The surface this binder covers is the edge of a β-strand, together with neighbouring helices and loops that offer a mix of hydrophobic and charged side chains. It belongs to a YCII-related domain-containing protein from Pseudomonadota, and our binder is a 91-residue minibinder that lays a strand of its own along that edge.

The target, possibly one domain of a larger protein: MKFIVLFEDAASAPGDVRQRYMQAHLAFLERHVGVIEAAGPVADVEHKGRDGVWIVDAESVAAVEKLVHEDPFWETGLRASVSILAWRQVYAGGERLI

The starting design: QNYPKGSTPLLEVKTGNKILEVFEDDPKDLPPGLGVFYLQITEGGVSNIHRVEANKEEKEKVLKLAKEEKADELEKFLLEIFERQREERRQ

A model of the two together, with the target as the first chain:
Amino acid sequence: MKFIVLFEDAASAPGDVRQRYMQAHLAFLERHVGVIEAAGPVADVEHKGRDGVWIVDAESVAAVEKLVHEDPFWETGLRASVSILAWRQVYAGGERLI
Amino acid sequence: QNYPKGSTPLLEVKTGNKILEVFEDDPKDLPPGLGVFYLQITEGGVSNIHRVEANKEEKEKVLKLAKEEKADELEKFLLEIFERQREERRQ
Repeated sequence: MKFIVLFEDAASAPGDVRQRYMQAHLAFLERHVGVIEAAGPVADVEHKGRDGVWIVDAESVAAVEKLVHEDPFWETGLRASVSILAWRQVYAGGERLI
Repeated sequence: QNYPKGSTPLLEVKTGNKILEVFEDDPKDLPPGLGVFYLQITEGGVSNIHRVEANKEEKEKVLKLAKEEKADELEKFLLEIFERQREERRQ
């Protein structure tokens, strides 16, 4: 099952949290490459709290929540909010899937 | 194990397909009297998690509402704190 995970980052997070934890975060993503299929920052030009995204292939919302918790960024307080959305792909790779 | 890691929820209420959960966290270096809470709402396979930083007065009210099991009031209050935090960050 596919999920979209949207992150809002706290502007009040301790100063250099992203920089300090970036390598641990990247290592975490590499360990989960078969499950977290894509990840990256979002350029939210309206500044409406859309700062990062994952595309996840997991068996349940609970499995996605576990990944969110295991991310080194989680314990730092960087993530002000998280939205986990079940996603049904209609197109991918230039092909219709339904 | 509960979310956040190692925590038991202060309140968990299921109404139809909606699950409301409130967790208290105790991060290192938290100034005395302050609190961190997570509000998680799961409905229809969608989960939204909000990290709420409460001052002393807000923490006391969160704990009281949770103890009294006032789920709707607790949800509303936590979201009010979150929205004020979001607005302060944008300024």

Every structure and effect here comes from computation, and none from experiment. Each mutant is made from the best design so far, which we call the incumbent, and is compared with it.

## Position 41

We begin with I41→T, in the binder's third strand, where the isoleucine has no lasting contact with the target. The mutation is predicted to be tolerated, with no gain, so we keep the starting design. Threonine makes no lasting contact either, although its neighbours Q40 and T42 pick up hydrogen bonds to the target.

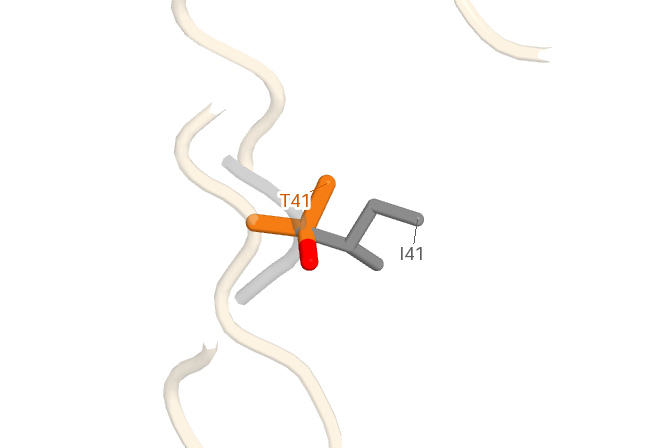
I41→T has no target residue near enough to draw; in these close-ups the old side chain is gray, the new one orange and any target residues blue. Here and below, any dashes link polar atoms that lie close in one sampled model; the text counts only contacts that most of the models share.

## Positions 48, 49 and 53

Next come N48→K, I49→M and E53→D. In the binder's pairing strand, N48 hydrogen-bonds to target S83, and I49 pairs backbones with target V82; E53, in a loop, grazes target S12. This mutant is predicted to bind worse and is dropped. Methionine adds packing against target H69 and W74, and aspartate changes little, but lysine only rests on S83. That lost hydrogen bond may contribute, though we cannot separate the three mutations.

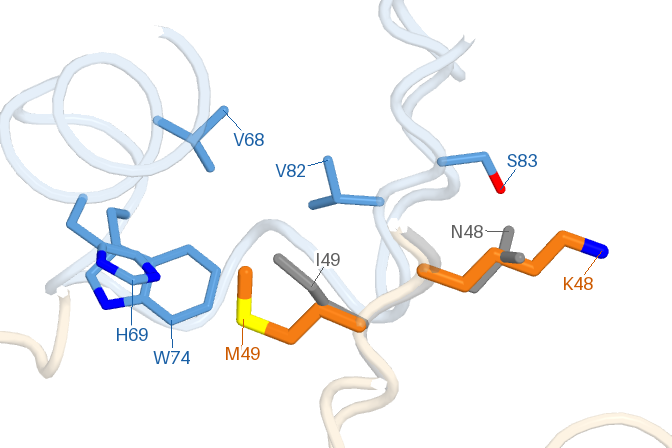
I49→M and N48→K, with target V68, H69, W74, V82 and S83.

## Lysine at 51

R51→K alters the same strand, where arginine lies against target G77 and A80 and makes a backbone hydrogen bond to A80. By the model, the mutant is less likely to bind. Lysine keeps both A80 contacts but loses G77, which suggests that positive charge alone cannot stand in for arginine's shape.

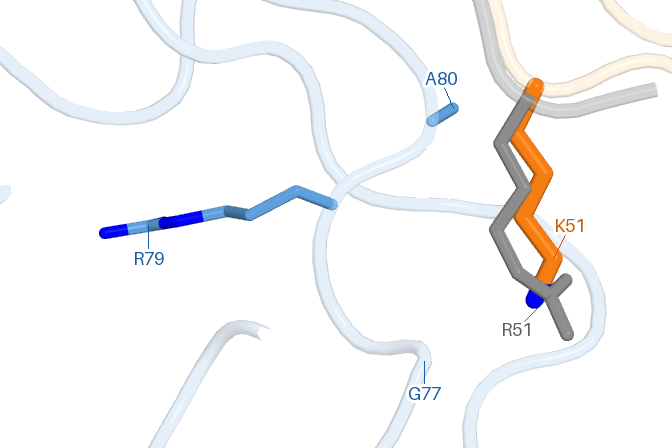
R51→K, with target G77, R79 and A80.

## Positions 41, 45 and 47

Now I41→T returns, with G45→E and S47→A. The binder's loop residue G45 only brushes the target, while S47 hydrogen-bonds to target E65 and pairs with target I84. The combination is predicted to be advantageous and becomes the incumbent. E45 rests against target M1 and A86 and bonds to the A86 backbone, plausibly securing the end of the strand pairing. A47 keeps I84 but gives up the E65 bond, and binder Q40 gains contacts with target E65 and H69. No single mutation can take the credit yet.

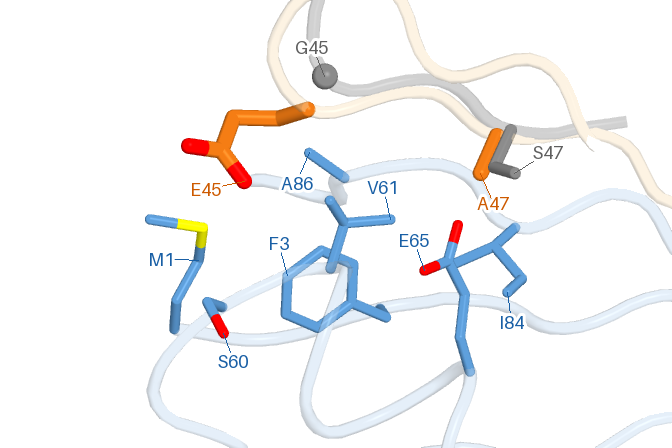
S47→A and G45→E, with target residues including M1, E65, I84 and A86.

## Positions 42, 82 and 89

Consider T42→N, F82→Q and R89→W. Binder T42 touches target V61 and E65. In the binder's second helix, F82 covers target A80 and S81, and R89 forms salt bridges with target E8 and D51. Predicted binding is about the same, so the incumbent stays. N42 hardly reaches the target, Q82 bonds to the A80 backbone, and W89 spreads over target A10, A11, S12 and A80. Gains and losses may simply cancel.

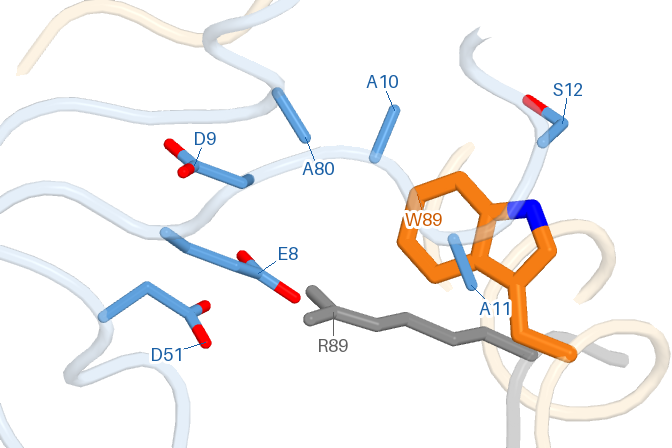
R89→W, with target residues including E8, A10, A11, S12 and D51.

## Glycine at 45

E45→G undoes one adopted mutation, removing the side chain that lies on target M1 and A86. The mutant is predicted to bind more weakly, and glutamate stays. The backbone bond to A86 survives, but the packing goes, as do binder Q40's contacts with target E65 and H69. So the glutamate side chain seems to matter, perhaps more for its length than its charge.

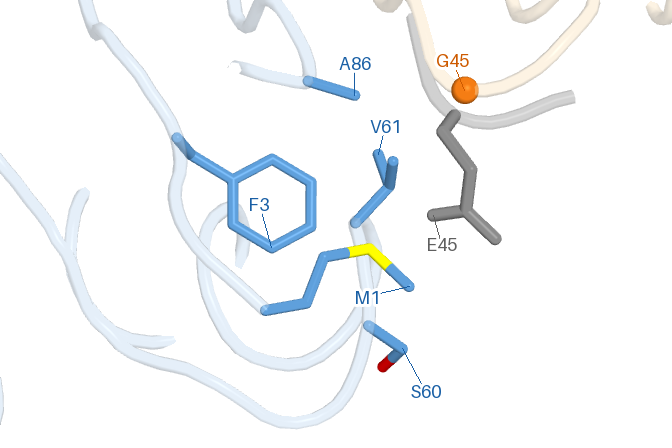
E45→G, with target M1, F3, S60, V61 and A86.

## Valine at 49

I49→V trims one carbon from a side chain nestled against target W74 and V82. The change is predicted to be damaging. Valine keeps W74 and the backbone bond but no longer packs against V82, so it probably underfills this hydrophobic patch.

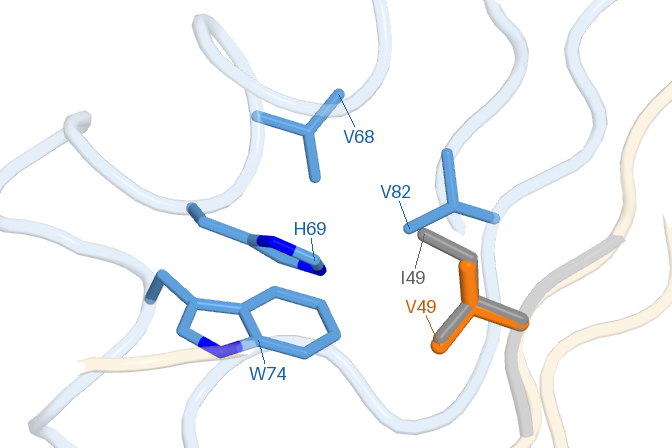
I49→V, with target V68, H69, W74 and V82.

## Positions 48, 49 and 82

Here I49→V is joined by N48→H and F82→M, which replace the binder's partners for target S83 and for target A80 and S81. This mutant is predicted to bind far worse. Histidine still bonds to S83, but valine again loses its V82 packing, and methionine merely skims S81. Two weakened packing sites could explain the large drop, although histidine may share the blame.

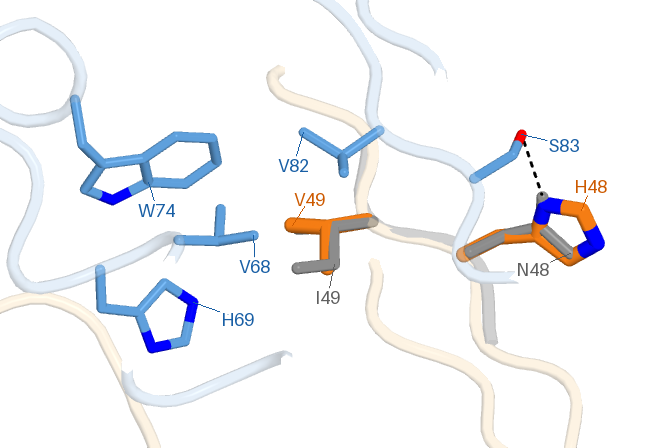
I49→V and N48→H, with target V68, H69, W74, V82 and S83.

## Arginine at 82

F82→R puts a charged chain in place of the ring on target A80 and S81. The model makes this mutant less likely to bind. Yet arginine touches A80, hydrogen-bonds to S81 and forms a salt bridge with target E8, while binder I49 loses its packing on target V82. Perhaps flexible polar contacts, which must compete with water, are worth less here than a rigid ring.

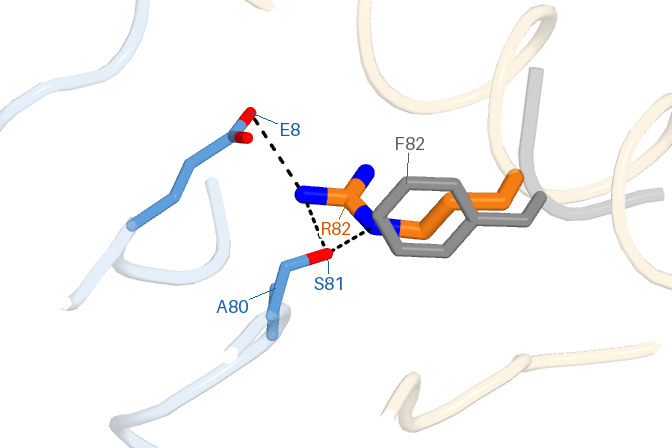
F82→R, with target E8, A80 and S81.

## Asparagine at 89

R89→N replaces the arginine that bridges to target E8 and D51, bonds to the target's D9 backbone and touches its A11. The mutant is predicted to bind more tightly, and it is our new incumbent. Asparagine retains only the A11 contact, so the contacts do not explain the gain. Salt bridges in a model, it seems, need not be assets.

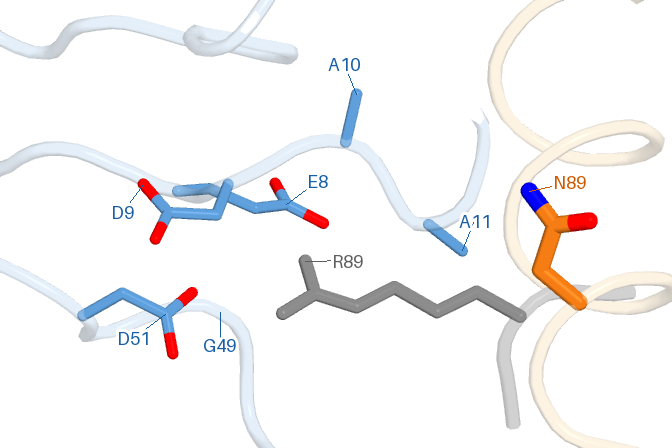
R89→N, with target residues including E8, D9, A11 and D51.

## Positions 8, 46 and 51

This mutant combines T8→P, V46→S and R51→S. Binder T8, in the first strand, has no stable target contact; V46 leans on target L85, and R51 on target G77 and A80. It is far less likely to bind, by the model. S46 scarcely meets L85, and S51 loses G77. Proline, which lacks a backbone NH, might also disturb the binder's own sheet. Any of the three could contribute.

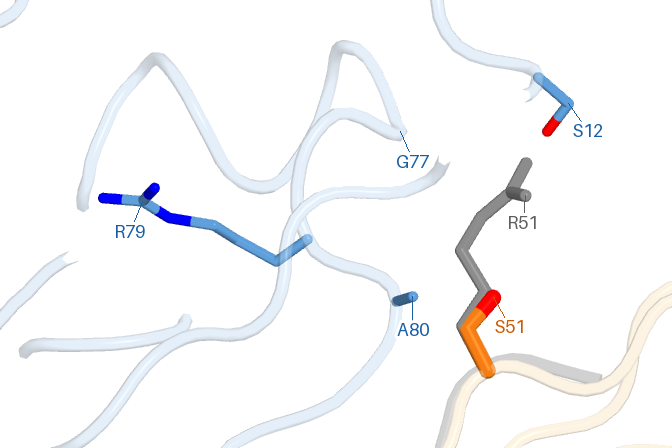
R51→S, with target S12, G77, R79 and A80.

## Positions 45, 82 and 89

Take E45→D, F82→A and N89→R. On the target, the glutamate touches M1 and A86, the phenylalanine A80 and S81, and the asparagine A11. The set is predicted to be damaging. Aspartate keeps M1 and the backbone bond but loses the A86 packing, alanine falls out of contact, and arginine restores its salt bridges. Lost packing and the reversal of R89→N are both plausible causes.

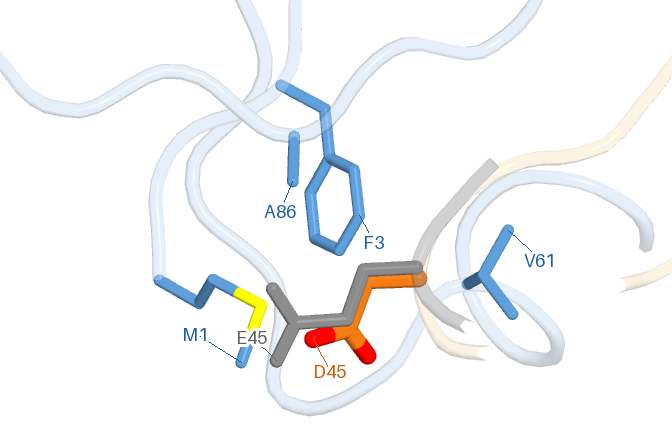
E45→D, with target M1, F3, V61 and A86.

## Alanine at 51

R51→A cuts the side chain lying on target G77 and A80 down to a methyl group. This mutant is predicted to bind better and takes over as incumbent. Alanine holds both A80 contacts, and another part of the binder settles in: its F23 meets target W74, its P27 target G77, and its K28 target Y21. Removing bulk may let that loop approach, whereas lysine lost G77 without freeing much room. Serine is small too, but its two companion mutations may have masked any benefit.

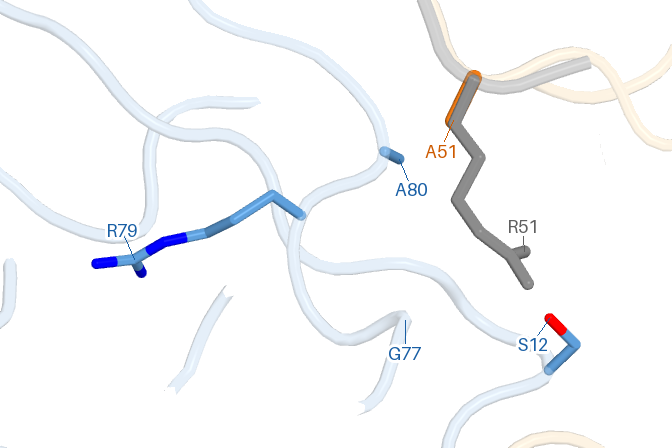
R51→A, with target S12, G77, R79 and A80.

## Position 3

Y3→A removes a ring near the binder's N-terminus that now only grazes target H69. Binding is predicted to be weaker, so tyrosine stays. Alanine grazes H69 as well, and the contacts offer no clear explanation.

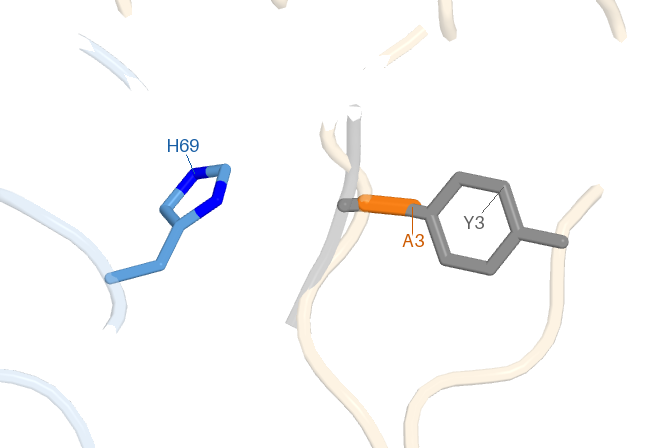
Y3→A, with target H69.

## Position 23

F23→M, in the binder's second strand, exchanges the ring against target W74 for a flexible chain. The mutation is predicted to be severely damaging. Methionine makes no lasting contact, and binder P27 and K28 lose contacts with target G77, Y21 and E75. The aromatic pairing probably helps hold the adjoining loop in place.

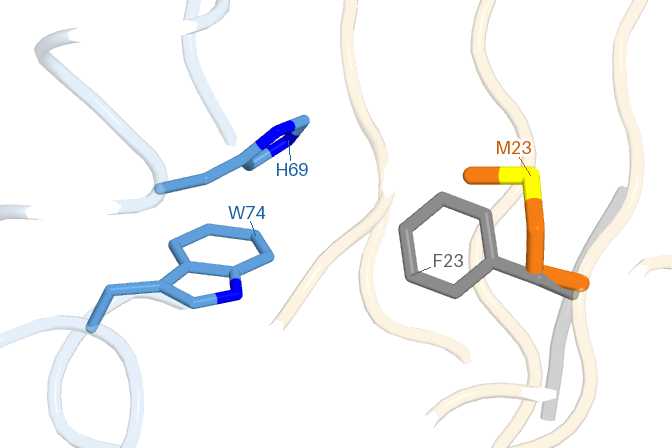
F23→M, with target H69 and W74.

## Position 29

D29→N removes a charge from that loop while keeping nearly the same shape. The aspartate forms a salt bridge with target R20, hydrogen-bonds to target Y21 and pairs backbones with target T76. The mutant is predicted to bind far more weakly and is set aside. Asparagine holds none of these contacts, and binder F23 and P27 lose theirs too. The negative charge appears to anchor the loop.

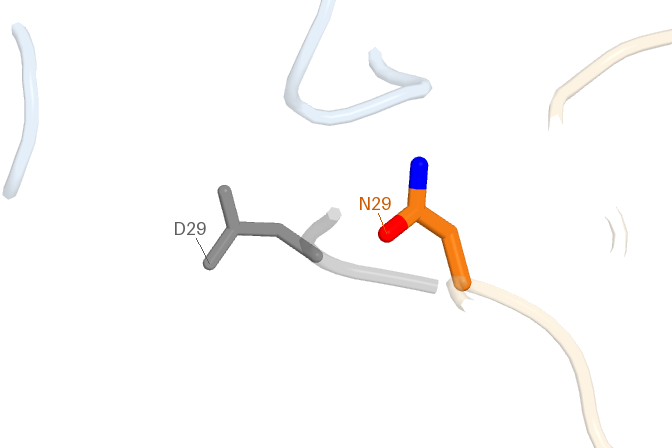
D29→N, with the old binder laid onto the new pose and no target residue near enough to draw.

## What this target wants

The best design is the R51→A mutant, which also carries I41→T, G45→E, S47→A and R89→N. It is predicted to bind far better than the start, and its interface is modelled with confidence.

Its sequence: QNYPKGSTPLLEVKTGNKILEVFEDDPKDLPPGLGVFYLQTTEGEVANIHAVEANKEEKEKVLKLAKEEKADELEKFLLEIFERQREENRQ

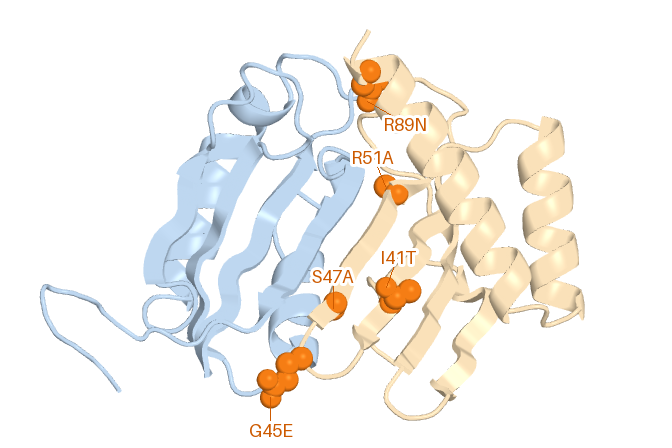
The final complex, with the target pale blue, the binder pale orange and the side chains that differ from the start as orange spheres.

The predictions favor a binder whose backbone at positions 45, 47, 49 and 51 pairs with target A86, I84, V82 and A80. Along that stretch they prefer glutamate at 45, isoleucine at 49 to reach both target W74 and V82, and a small alanine at 51. The best design also has valine at 46, alanine at 47 and asparagine at 48, but these positions are tested only in combinations.

Beside the strand, they favor phenylalanine at binder position 23 against target W74, and aspartate at 29 against target R20 and Y21. On the binder's helix, they favor phenylalanine at 82 over target A80 and S81, and asparagine rather than arginine at 89.

By the same predictions, avoid trimming the packing at 45 or 49, placing long positive side chains at 51, 82 or 89, or giving up the ring at 23 or the charge at 29. Binder Y3 is worth keeping too, however little it appears to touch.